User: The target is an Activator of Hsp90 ATPase 1 family protein from Cellulomonas, possibly a single domain.

Target sequence: MMSEVLYTTRWNDLTRRPLAGHSWITPDEARRRYDEAQGLEIVDASTRDEDGTQRPLWVVGAHGRFRVELLTPGGAVARSVDWDLVDGRLWRWVTVEYVYLDDDTAHVDSDATLELTTTARPDGTASFSMRDESGESHVTQFDDVATDGYWLDVPAFGEWGPLVNATLGAATGPPAD

Starting minibinder: MDRNEAAEALLEVIKRAVKFRDLPGGEELLKEVAAAYFALLAYDDNGEKSAENFEEQFRKLLARVERFERRR

Computed backbone of the complex, before any changes:
Amino acid sequence: MMSEVLYTTRWNDLTRRPLAGHSWITPDEARRRYDEAQGLEIVDASTRDEDGTQRPLWVVGAHGRFRVELLTPGGAVARSVDWDLVDGRLWRWVTVEYVYLDDDTAHVDSDATLELTTTARPDGTASFSMRDESGESHVTQFDDVATDGYWLDVPAFGEWGPLVNATLGAATGPPAD
Amino acid sequence: MDRNEAAEALLEVIKRAVKFRDLPGGEELLKEVAAAYFALLAYDDNGEKSAENFEEQFRKLLARVERFERRR
Repeated sequence: MMSEVLYTTRWNDLTRRPLAGHSWITPDEARRRYDEAQGLEIVDASTRDEDGTQRPLWVVGAHGRFRVELLTPGGAVARSVDWDLVDGRLWRWVTVEYVYLDDDTAHVDSDATLELTTTARPDGTASFSMRDESGESHVTQFDDVATDGYWLDVPAFGEWGPLVNATLGAATGPPAD
Repeated sequence: MDRNEAAEALLEVIKRAVKFRDLPGGEELLKEVAAAYFALLAYDDNGEKSAENFEEQFRKLLARVERFERRR
């Protein structure tokens, strides 16, 4: 059950509210923007701090392609996945995992003590890179990665659950199958 | 083990592995890290085959990390 969400035209990770000059919009306006490909951000509204502050566990940016961010309790990006539009479907193009010293405070991504980045193409070519506290990056190339779980249907407006759930791991295929 | 548990377990082993990347055998270690990570990305809670593949890659990586740790 993907419960409560809020919509905006641009989210600000640092302030955990819409970017200056942007506001929350109604679901009707969000639907029109989504249907017309005018840019939309979908914010998890199911979790709040004791003081009533929104504490999203995820944010989806729909700006032609989909960026899904999974957030720590402290609001830092733990995982970011770019889903590219390829032949009418979503392709899991880039995944970045960020590991911080703690999950309960605010971080920018440069605070991560470990970053893992993958890229993948539908032809099975892919790369993996790892950067730790030393700042060095180690890159490994692959040319035969199994890609069956990298595809997802473009979600219907309001049906964000499959996209968010797929961002935790491999996609399980279209929801109706 | 569900997808989230698998991810947490793998990230902990990767943090241990990174310490050995510059030692003899470190290149192969990092290839095993990458293989396990791609297996995690393909991990499907309902897919028995994907879970078995991840577990195989994870155990291989863990064993190699533990060998490095015993030598230090």

Model: All structures and outcomes here are computed rather than measured, with each edit's effect inferred from a predicted interface.

User: Would tyrosine in place of Ile14, with valine in place of Phe38, hurt how this binder sticks?

Model: Ile14 touches target Leu116, while Phe38 spans target Thr118, Ala126, Ser127, Phe128, Phe142 and Val145. The pair is predicted to hurt, leaving no reliable pose. Valine may underfill that broad patch, or tyrosine may crowd its neighbours. The starting design remains the baseline.

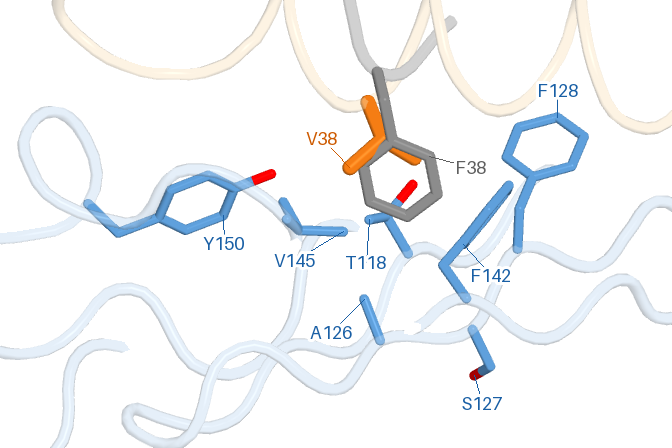
Valine (orange) in place of Phe38 (gray), with target residues including Phe128, Phe142 and Val145 (blue). In every panel, a dashed line is a polar contact in that particular model; the description keeps to bonds found in a majority of the models.

User: How does lysine in place of Arg21, with phenylalanine in place of Leu41, look for binding?

Model: Arg21 forms a salt bridge with target Asp132, and both hydrogen-bonds to and rests against target His138. Leu41 touches target Thr118 and shares a backbone hydrogen bond with target Ala170. The mutant looks unremarkable, with predicted binding about unchanged. The pose shifts, Lys21 finds no lasting partner, and Phe41 retains Thr118. The salt bridge may therefore be dispensable. Neither edit is kept.

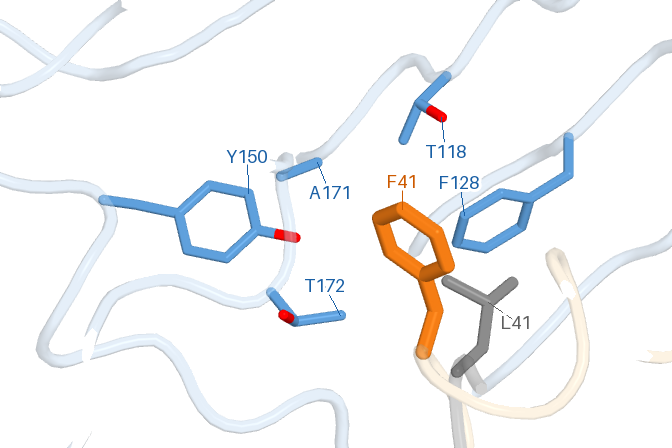
Phenylalanine in place of Leu41 near target Thr118 and Tyr150, with the old binder overlaid on the new pose.

User: What happens with phenylalanine in place of Ala34 and tryptophan in place of Tyr43?

Model: Ala34 sits against target Phe128 and Phe142, while Tyr43, in a loop, grazes target Gly169 and Ala170. Predicted binding decreases, and the binder's placement becomes uncertain. A ring may not fit where alanine sits, though tryptophan could also contribute.

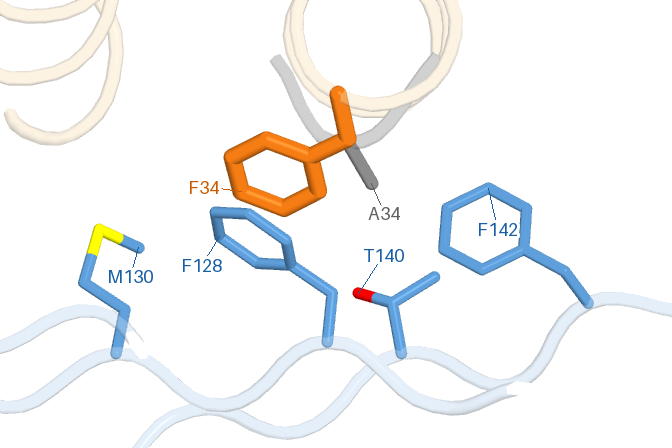
Phenylalanine in place of Ala34, with target Phe128 and Phe142.

User: Should I worry about tyrosine in place of Val33?

Model: Val33, on the second helix, leans on target Phe128. Yes, binding is predicted to worsen. No dependable pose emerges, but a long, polar-tipped ring plausibly suits this spot less than compact valine.

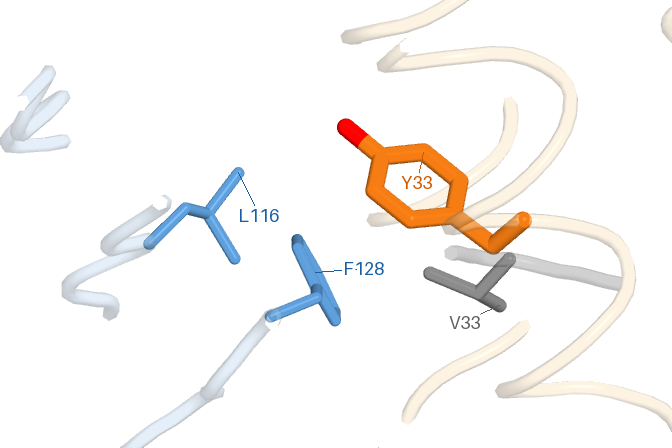
Tyrosine in place of Val33, with target Leu116 and Phe128.

User: Is binding diminished with isoleucine in place of Lys15?

Model: Lys15, on the first helix, lies against target Val99. Modelled binding is diminished, with no trustworthy pose to explain why. Lysine may suit a partly exposed position, offering its carbon chain for packing and its charge to water.

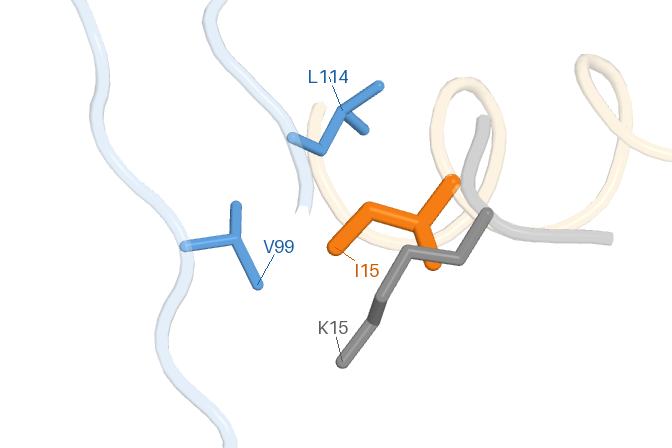
Isoleucine in place of Lys15, with target Val99 and Leu114.

User: What is the expected outcome of leucine in place of Lys15 and serine in place of Leu41?

Model: Lys15 meets target Val99, and Leu41 meets target Thr118 and Ala170. Diminished binding is expected, again without a settled pose. Both hydrophobic replacements for Lys15 accompany a decline, suggesting that lysine matters, although serine may share the blame here.

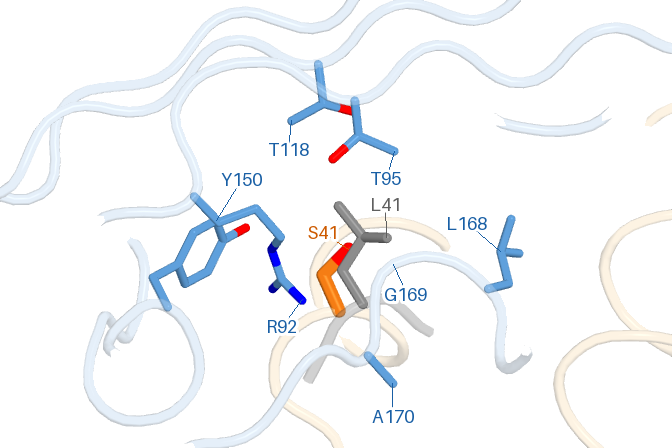
Serine in place of Leu41, with target Thr118, Tyr150 and Ala170.

User: Would alanine in place of Gly26, with glycine in place of Ala42, hurt binding?

Model: Gly26 has no consistent target contact, and Ala42 only brushes target Ala170. No real effect is predicted. The pose shifts, and Gly42 forms backbone hydrogen bonds with target Asp148 and Gly149. Binder Ile14, Lys31 and Ala35 gain packing while Val33, Tyr37 and Leu41 lose some, perhaps an even trade. The baseline stands.

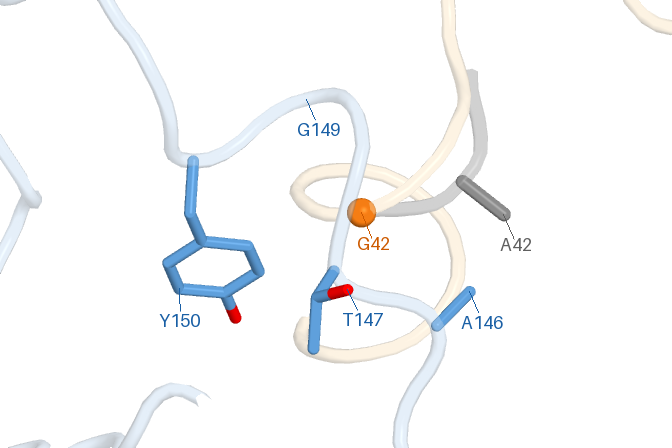
Glycine in place of Ala42 near target Gly149 and Tyr150, with the old binder overlaid on the new pose.

User: How does glycine in place of Ala34 look?

Model: Ala34 rests against target Phe128 and Phe142. This looks promising: predicted binding improves. Gly34 only skims those rings, and binder Lys31 now reaches target Thr140. Glycine usually costs helix stability, but removing the methyl may let this helix settle better against the target's strands. This mutant becomes the baseline.

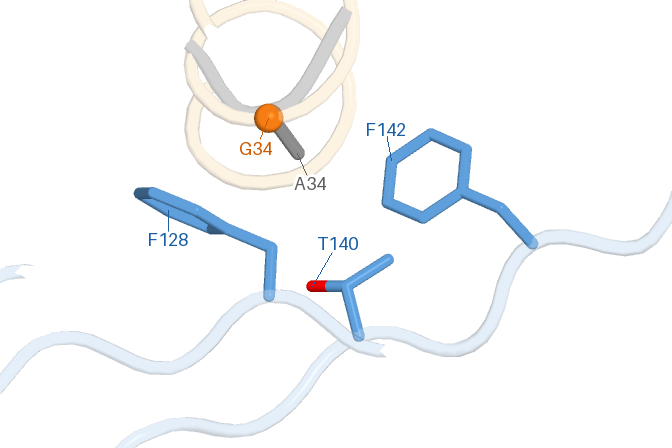
Glycine in place of Ala34, with target Phe128, Thr140 and Phe142.

User: What happens with tyrosine in place of Arg3 and glutamine in place of Arg21?

Model: In this baseline, Arg3 touches target Thr167, and Arg21 engages target Asp132 and His138. Predicted binding increases. Tyr3 keeps Thr167 and hydrogen-bonds to target Arg79, while Gln21 hydrogen-bonds to Asp132 and stays against His138. Binder Val18 gains contact with Asp132, and binder Leu30 with target Phe128 and Val139. The added contacts may explain the gain, but either edit could be responsible. Both join the baseline.

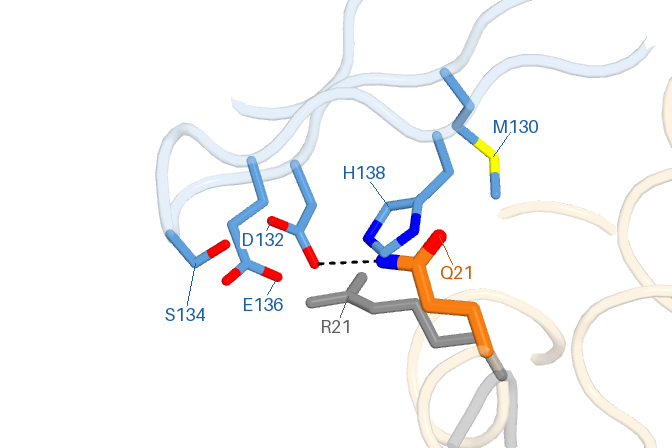
Glutamine in place of Arg21, with target Met130, Asp132 and His138.

User: Should I worry about leucine in place of Phe38?

Model: Phe38 now covers target Thr118, Ala126, Ser127, Phe142 and Val145. No, the edit seems to leave predicted binding alone. Leucine keeps these except Ser127 and adds a backbone hydrogen bond to target Tyr150, while contacts elsewhere come and go. A sizeable hydrophobic side chain apparently suffices without a ring. The baseline keeps Phe38.

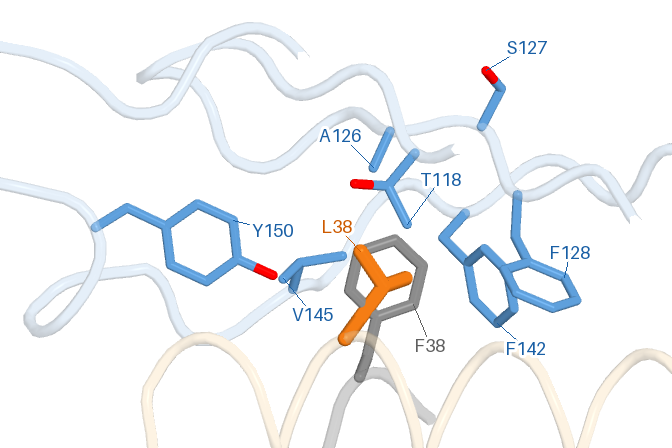
Leucine in place of Phe38, with target Phe142, Val145 and Tyr150.

User: Is binding diminished with tyrosine in place of Phe38?

Model: Phe38 occupies that same largely nonpolar patch. Yes, computed binding is diminished. Tyrosine preserves the packing and adds hydrogen bonds to the backbone of target Thr119 and Ser127, so the contacts don't explain the loss. Stripping water from the hydroxyl may cost more than those bonds repay.

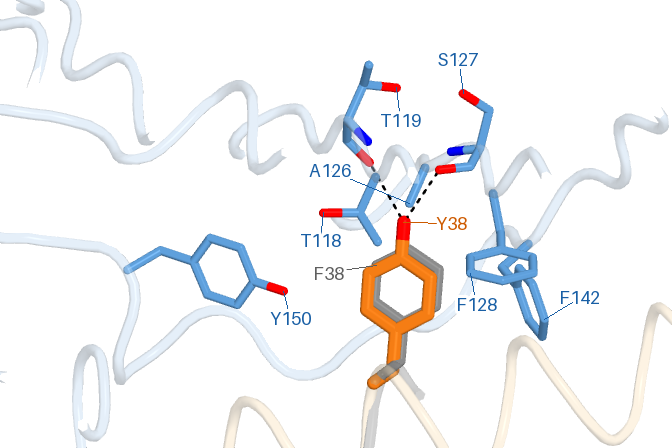
Tyrosine in place of Phe38, with target Thr119, Ser127 and Phe142.

User: What is the expected outcome of arginine in place of Tyr3 and leucine in place of Gln21?

Model: Tyr3 contacts target Arg79 and Thr167, and Gln21 contacts target Asp132 and His138. Improved binding is expected, and both edits enter the baseline. Arg3 retains only Thr167, while Leu21 nestles against target Met130 and His138. Binder Ile14 moves from target Leu116 to Met130, and binder Leu41 loses a backbone hydrogen bond to target Gly169. With Arg3 restored, only Leu21 separates this design from the earlier Gly34 mutant, which it outranks. Nonpolar packing here therefore seems worth more than the original salt bridge.

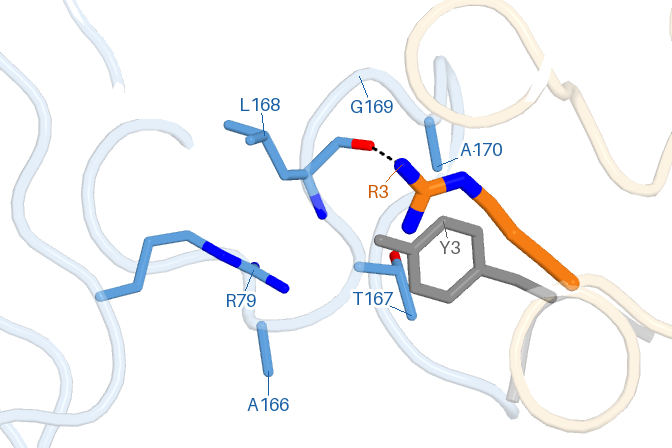
Arginine in place of Tyr3, with target Arg79 and Thr167.

User: Would asparagine in place of Leu30, with threonine in place of Asp44, hurt binding?

Model: Leu30 lies across target Phe128, Met130, His138, Val139 and Thr140, whereas Asp44, in a loop, has no regular partner. Yes, the pair is predicted to hurt. Asn30 still touches Phe128 and His138 and hydrogen-bonds to Thr140 and the His138 backbone, but loses Met130 and Val139. Thr44 stays unengaged, and binder Lys31 loses its hydrogen bond to target Gln141. The new polar bonds probably fail to replace leucine's hydrophobic coverage, though neither edit is tested alone.

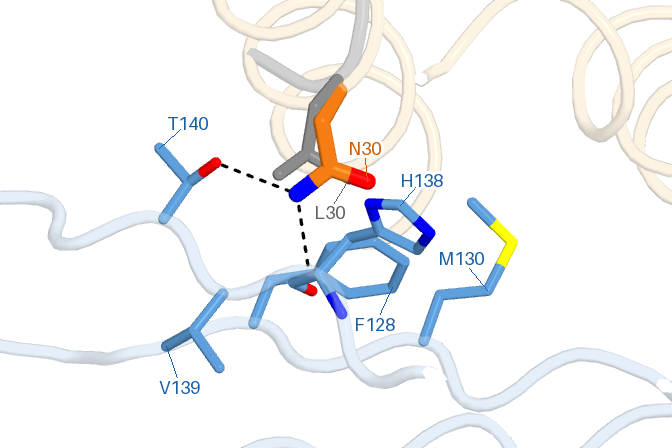
Asparagine in place of Leu30, with target Phe128, His138 and Thr140.

User: How does phenylalanine in place of Gly34, with glutamine in place of Leu41, look?

Model: Gly34 skims target Phe128 and Phe142, and Leu41 touches target Thr118. This looks very poor: predicted binding deteriorates sharply, with no credible pose. Crowding at position 34 would fit both the earlier phenylalanine result and glycine's advantage over alanine, but glutamine's share is unknown.

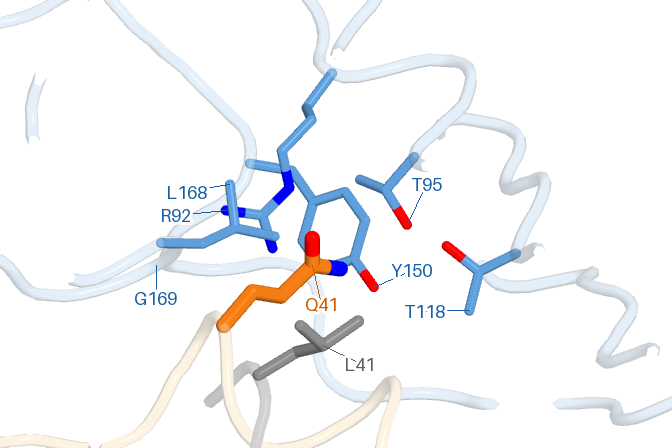
Glutamine in place of Leu41 near target Thr118 and Tyr150, with the mutant overlaid on the baseline's pose.

User: What happens with alanine in place of Leu41 and threonine in place of Asp44?

Model: Leu41 rests on target Thr118, and Asp44 makes no lasting contact. Predicted binding stays about the same. Ala41 touches target Tyr150 instead, and Thr44 remains free. Among other rearrangements, binder Ile14 and Val18 reach target Leu116 and Leu114, respectively, perhaps offsetting the smaller side chain. Neither edit is kept.

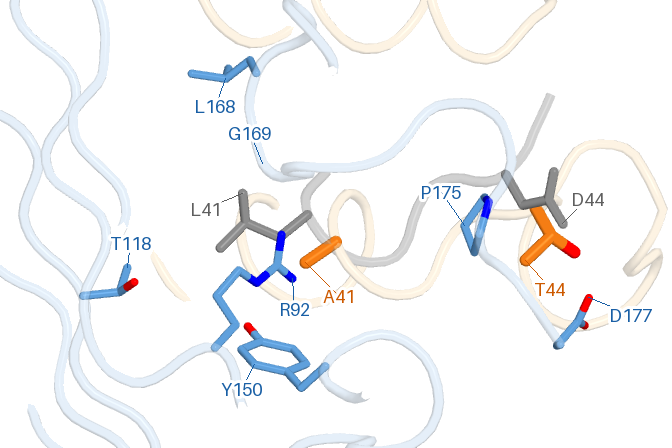
Alanine in place of Leu41 and threonine in place of Asp44, with target Arg92, Thr118 and Tyr150.

User: Which design is best overall, and what does this target want?

Model: The best carries glycine in place of Ala34 and leucine in place of Arg21. It is predicted to bind far better than the start, with a confidently modelled interface.

Final sequence: MDRNEAAEALLEVIKRAVKFLDLPGGEELLKEVGAAYFALLAYDDNGEKSAENFEEQFRKLLARVERFERRR

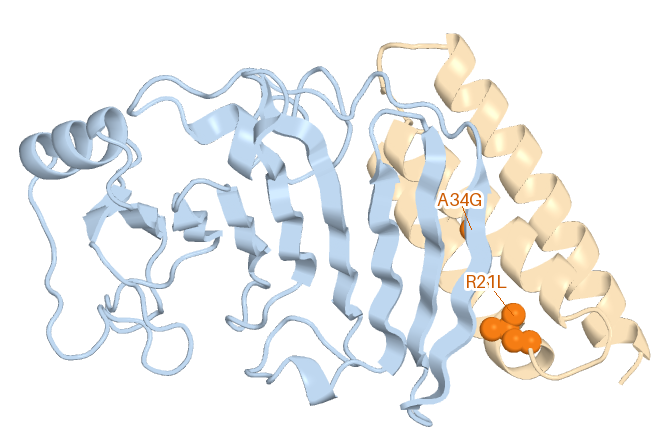
The final complex, with the target pale blue, the binder pale orange and the changed positions, Leu21 and Gly34, as orange spheres.

The predictions favor hydrophobic coverage of the target's strands around Phe128, Met130 and Phe142. The binder's second helix supplies most of it through Leu30, Val33, Tyr37 and either phenylalanine or leucine at 38, helped by Ile14 and Leu21 on the first. Binder Tyr37 also hydrogen-bonds to target Glu97, and binder Lys31 to the backbone of target Gln141. Binder position 34 does best with glycine, and 15 with lysine. Position 41 appears to accept nonpolar side chains of several sizes.

The predictions disfavor tyrosine at 33 or 38 and isoleucine at 15. Paired edits argue more tentatively against bulk at 34 and polar residues at 30 or 41. Overall, they favor a close nonpolar fit over extra hydrogen bonds.